# Side-chain swaps in a minibinder for holo-[acyl-carrier-protein] synthase

The target was holo-[acyl-carrier-protein] synthase from Deferribacterales.

Target sequence: MLGCDIIETERLKDALERHGDAFVHRILSKCEIDIFRKRNDSITFLAGRFAAKESISKSLGTGIGKISFNEIEILNDNAGAPVVYLCGKLREDIQLSISHSKTCAMAVSIIVR

Starting binder: SEAVREYMDAVMEKAKTLSLEELLKFVDDDASEILENNPDLTDEEAFLINAARVEFKRVIKFAARN

Predicted starting complex, target first:
Amino acid sequence: MLGCDIIETERLKDALERHGDAFVHRILSKCEIDIFRKRNDSITFLAGRFAAKESISKSLGTGIGKISFNEIEILNDNAGAPVVYLCGKLREDIQLSISHSKTCAMAVSIIVR
Amino acid sequence: SEAVREYMDAVMEKAKTLSLEELLKFVDDDASEILENNPDLTDEEAFLINAARVEFKRVIKFAARN
């Protein structure tokens, strides 16, 4: 099933300012937090992950209430392509693409068989 | 921006009924129509619509090969 999302980085920046570090921990997995910190708390990285996890949640079709964003883990393979884990399990059936502009992050995903 | 979201929503709706091959054509055709018929779009909005088109095609083509 196809999913997509777009988010303005300013909206995420505003949420981060209002809610602090707890907001980051609700969105990112432990491994993703390590990457985020190494990238100097990049709002662009956070926005890409937020859009990607919204997109994946839509591809799953049941909404995000059963899987928290920090249980969706997005890493990269050696070629730089996104690799998705749900609750620690590799999901090769989920194809994900993430792109950025100066003001937005967007993601598209599809579940394949 | 609302134009990009409307485009993305249109593709999501068509994905419910179209084959992957038909959806690839719609992704291109609808993006072209929006860009041609809406001269008031900002450069950022036009960029984002084209970026969405490319990303949709990337994942749909991957799915179509499986």

Every structure and outcome below was computed, and none was measured in a lab.

## Helices 1 and 3 along the target's strands

The first variant swapped M to W at binder position 12, L to E at 48 and V to Q at 59. In helix 1, M12 had rested on target L2, G3 and C4. In helix 3, L48 had touched target I6, S101, C104 and M106, and V59 had touched Q95, V108 and I110. The swaps were predicted to be highly detrimental to binding, and the parent sequence stayed. No reliable bound arrangement emerged. Bulk, charge and polarity on a mostly nonpolar face were all plausible causes.

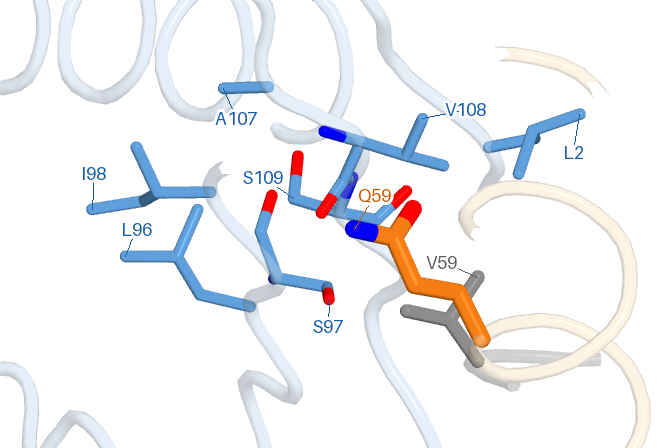
V to Q at 59, overlaid on the parent's pose near target L96, S97 and V108, with the old side chain gray, the new one orange and target residues blue. Only one of the repeated predictions is pictured each time, with dashes for its possible hydrogen bonds; a bond that most other predictions lack is treated as absent in the text.

Next came M to L at 12, A to M at 15 and A to S at 63. Beyond M12's strand contacts, A15 had touched target L2, and A63, in helix 3, target I110. Predicted affinity fell sharply, and the swaps were dropped. All three sites kept their partners and M15 also reached target M1, but binder L48 and A51 lost target M106. The helices may have settled less snugly.

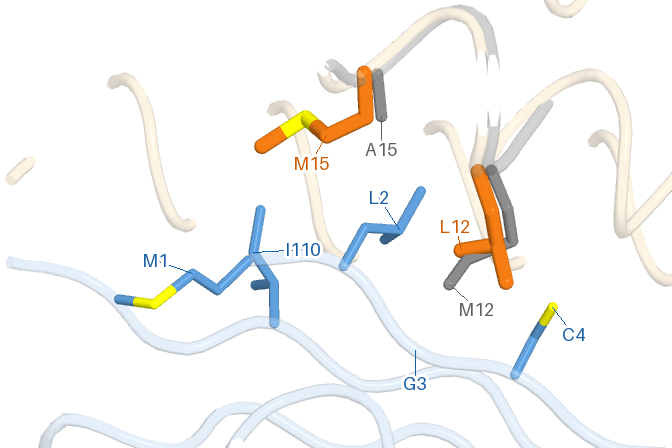
M to L at 12 and A to M at 15, with target M1, L2, G3 and C4.

## Helix 3 and the loop at target S101

Another variant paired E to Q at 44 with A to L at 63. E44 had hydrogen-bonded to target S101 and T103, while A63 sat against I110. It was expected to come out far behind the parent sequence and was set aside. Q44 kept only the bond to T103, and L63 added target V112. A weaker hold on the loop or crowding at 63 could have been responsible.

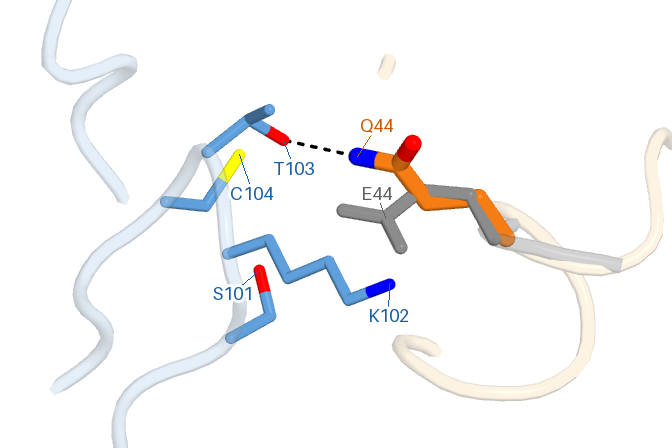
E to Q at 44 beside target S101, K102 and T103.

R to K at 5 came with F to Y at 47. R5, in helix 1, had lain against target I6 and hydrogen-bonded to its backbone, and F47 had touched target S101. The modelled complex bound about as tightly as the parent's, and neither swap was kept. K5 lost the backbone bond, while Y47 gained one to target H100. The changes may have offset each other, or both mattered little.

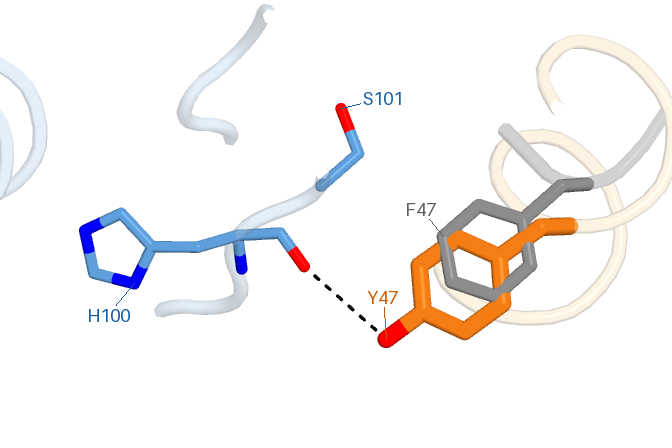
F to Y at 47 beside target H100 and S101.

## The surroundings of target C4 and I6

V to P at 4 was combined with M to E at 12. V4 had only grazed target I6, and M12 had covered L2, G3 and C4. The target was predicted to associate more readily with this variant, which became the parent sequence. E12 kept those contacts, hydrogen-bonded to the backbone of C4 and formed a salt bridge with target K58. P4 still only grazed I6. A carboxylate meeting both a backbone donor and a positive charge was the likelier explanation, though proline's share was not isolated.

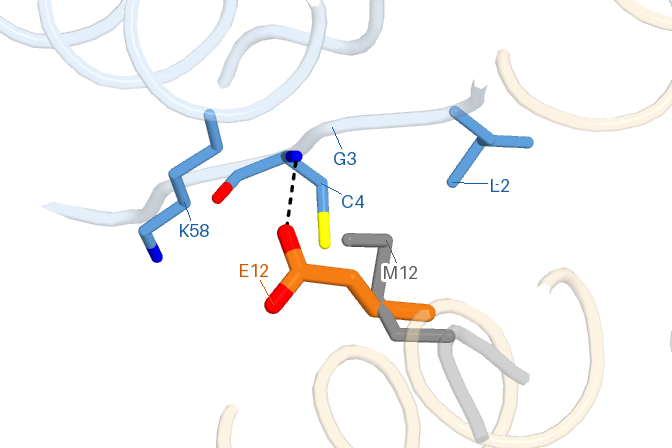
M to E at 12 with target L2, G3, C4 and K58.

L to F at 48 was tried alone, replacing the leucine that lay among target I6, S101, C104 and M106. The swap was predicted to harm binding severely and was discarded. F48 lost M106, and nearby binder E44 lost hydrogen bonds to target S101 and the T103 backbone. The rigid ring probably fitted poorly and disturbed its neighbor's hold on the loop.

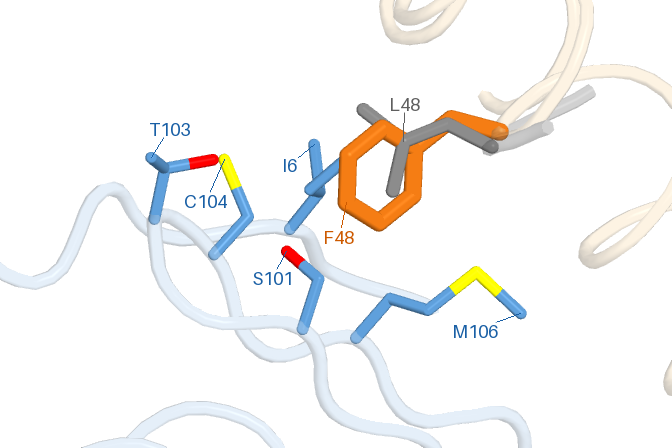
L to F at 48 among target I6, S101, C104 and M106.

M to A at 8 shortened a helix 1 side chain that had spanned target C4, I6 and M106. Computed affinity decreased, so methionine stayed. A8 reached only C4, and binder R5, E12 and L48 each lost some packing. The long, flexible methionine seemed to fill space that a methyl group could not.

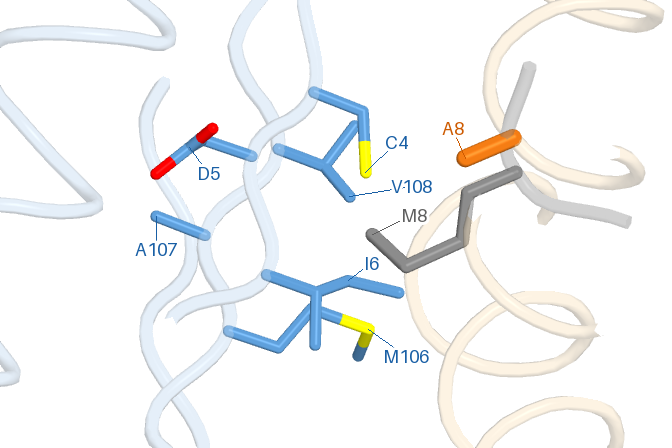
M to A at 8 near target C4, I6 and M106.

## Target S97 and S99, and the interface margins

E to D at 55 changed a helix 3 residue that had hydrogen-bonded to target S97 and leaned on S97, S99 and V108. This variant was expected to come out ahead of the parent sequence, and it took its place. D55 hydrogen-bonded to both S97 and S99, and binder V59 gained target L96. The shorter side chain probably placed the same charge better between the serine hydroxyls.

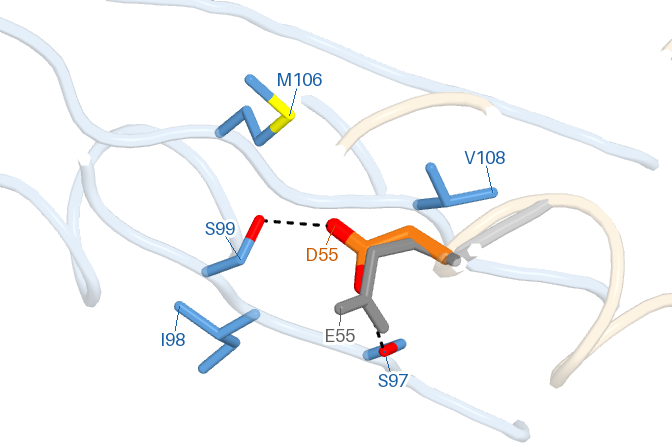
E to D at 55 with target S97, S99 and V108.

P to L at 4 replaced the proline that just brushed target I6. The complex was predicted to bind less tightly than the parent's, and proline remained. L4 made fuller contact with I6, but binder R5 lost its packing there and A51 lost target M106. Leucine may have gained its contact at the expense of others.

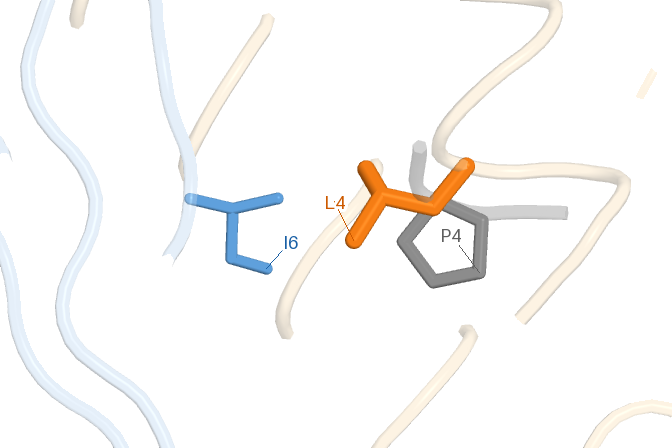
P to L at 4 beside target I6.

F to Y at 47 returned, now with A to I at 64. F47 had touched target S101, and A64 had no lasting contact. The target was modelled as associating about as readily as before, and the parent sequence was unchanged. Y47 again bonded to the backbone of target H100, while I64 found no steady partner. That extra hydrogen bond apparently added little, perhaps because water could satisfy the same groups.

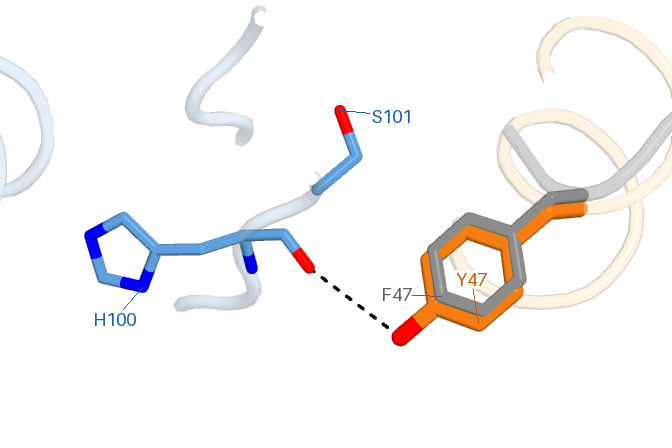
F to Y at 47 with target H100 and S101.

## The nonpolar patch at target L2, V108 and I110

One variant combined A to L at 15, E to A at 44 and F to W at 56. A15 had touched target L2, E44 had bonded to S101 and T103, and F56, in helix 3, had covered L2, C4 and V108. The set was predicted to be very damaging to binding and was not kept. No dependable complex was obtained. Alanine could not make E44's side-chain bonds, and the larger residues may have crowded L2, but these effects could not be separated.

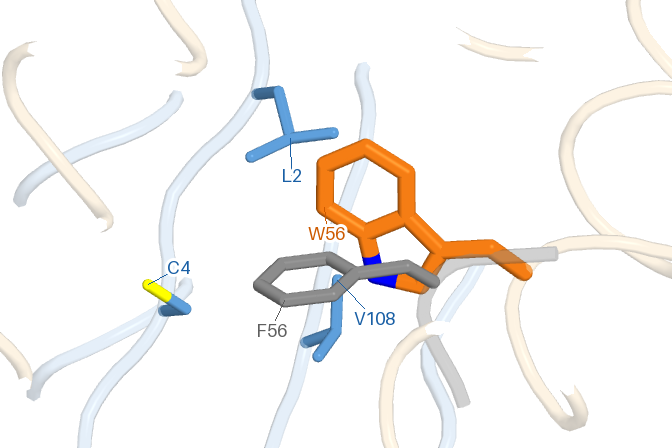
F to W at 56, overlaid on the parent's pose near target L2, C4 and V108.

E to D at 44 was paired with V to T at 59. E44 had held target S101 and T103, and V59 had touched Q95, L96, V108 and I110. Predicted affinity declined, and both swaps were dropped. D44 bonded only to T103, while T59 traded target L96 for S109. Aspartate may have been too short to span the loop, and threonine's hydroxyl may have suited the nonpolar patch poorly.

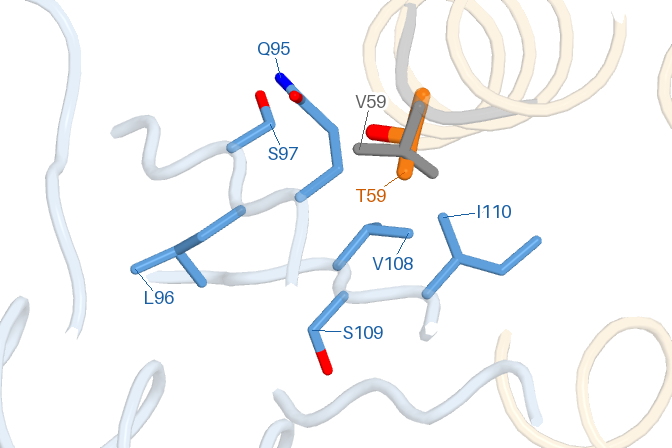
V to T at 59 with target Q95, L96, V108, S109 and I110.

F to Y at 56 came with A to L at 63. F56 had rested on target L2, C4 and V108, and A63 on I110. The variant was expected to land far behind the parent sequence, which stayed. Y56 kept the same partners and L63 added target V112, but binder E12 lost its salt bridge to target K58 and its packing on L2 and G3. Either the added hydroxyl or the bulk at 63 may have shifted helix 1.

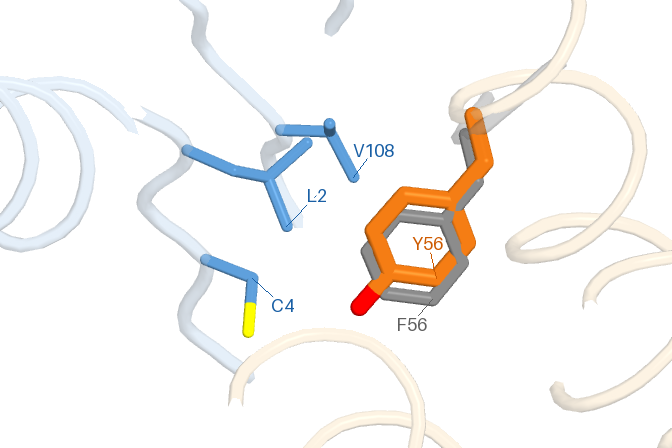
F to Y at 56 against target L2, C4 and V108.

M to N at 8, D to S at 55 and A to F at 63 followed. M8 had touched target C4, I6 and M106, D55 had bonded to S97 and S99, and A63 had met I110. The modelled complex bound much less tightly than the parent's, and nothing was carried forward. S55 kept bonds to both serines, and F63 spread onto target D93, Q95 and V112. N8 reached only C4, as alanine had, so lost packing there probably contributed.

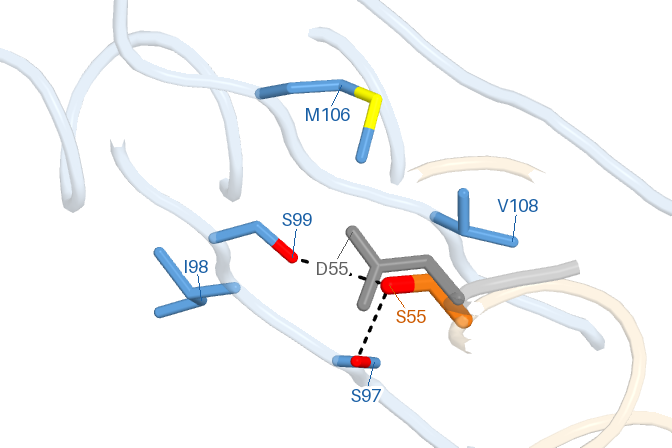
D to S at 55 with target S97, S99 and V108.

## Helix 3 from target S101 to Q95

L to Q at 48 was joined by V to A at 54 and F to W at 62. L48 had touched target I6, S101, C104 and M106, V54 had no steady partner, and F62 had lain on Q95 and V112. The target was predicted to associate more readily with this variant, making it the parent sequence.

Q48 gave up I6 but kept its other partners and hydrogen-bonded to target S101 and T103, while binder E44 gained the K102 backbone. W62 extended to target D93 and I110, and A54 remained without a steady contact. A flexible, neutral amide may have suited the loop better than the phenylalanine or glutamate tried earlier, and tryptophan offered a broader surface. No single swap could be credited.

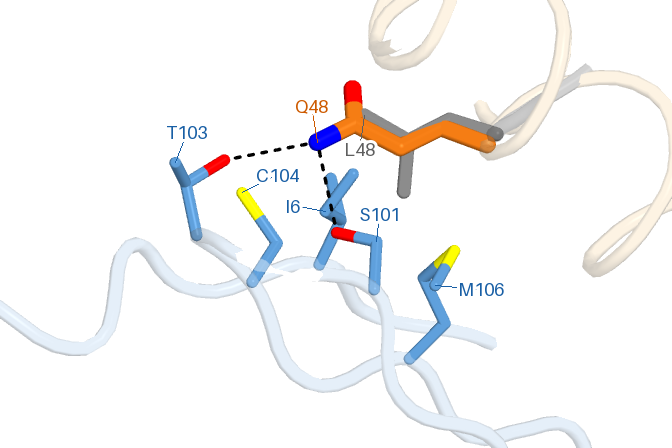
L to Q at 48 with target S101, T103, C104 and M106.

R to H at 58 was paired with I to T at 60, both in helix 3. Binder R58 had hydrogen-bonded to target S97, and I60 had touched L2. The pair was predicted to be roughly neutral for binding and was not adopted. H58 bonded to target Q95 instead, and T60 only skimmed L2, suggesting that both sites had some latitude.

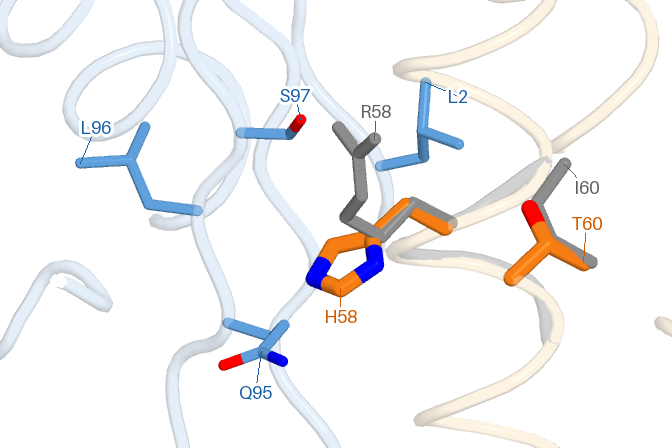
R to H at 58 and I to T at 60, with target L2, Q95 and S97.

## What the target favors

The best design carried P4, E12, Q48, A54, D55 and W62, and was predicted to bind far better than the starting binder, with a confidently modelled interface.

Final binder: SEAPREYMDAVEEKAKTLSLEELLKFVDDDASEILENNPDLTDEEAFQINAARADFKRVIKWAARN

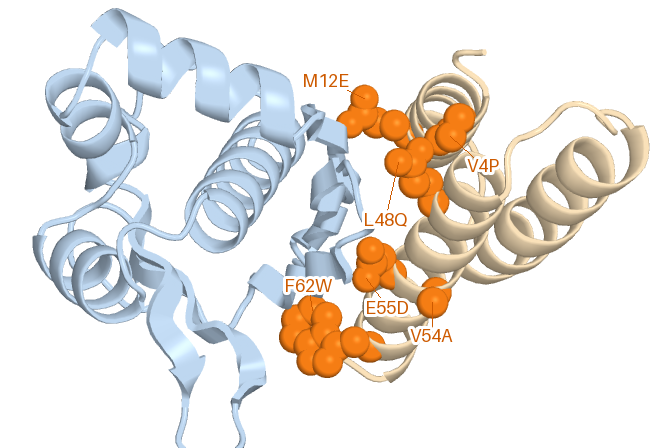
The final complex, with the target pale blue, the binder pale orange and side chains that differ from the start as orange spheres.

The predictions favored a nonpolar core on the target's strands: a long side chain at binder position 8 for target C4, I6 and M106, phenylalanine at 56 for L2, C4 and V108, and valine at 59 for V108 and I110. Around it they favored polar groups with the right reach. These were glutamate at 12 for target K58 and the C4 backbone, aspartate at 55 for S97 and S99, and glutamate at 44 with glutamine at 48 for the loop from S101 to T103. Tryptophan fitted at 62, although its benefit, like those of E12 and Q48, was seen only in combination.

The clearest swaps to avoid were phenylalanine at 48, alanine at 8 and leucine at 4, each unfavorable alone. Every variant that replaced A15, E44, F56, V59 or A63 also fell behind, though always with other swaps present, so the predictions tentatively favored keeping those residues, including the small side chains at 15 and 63. Positions 5, 47, 58, 60 and 64 appeared to tolerate the changes tried. Added contacts often brought no predicted gain, particularly when contacts elsewhere were lost.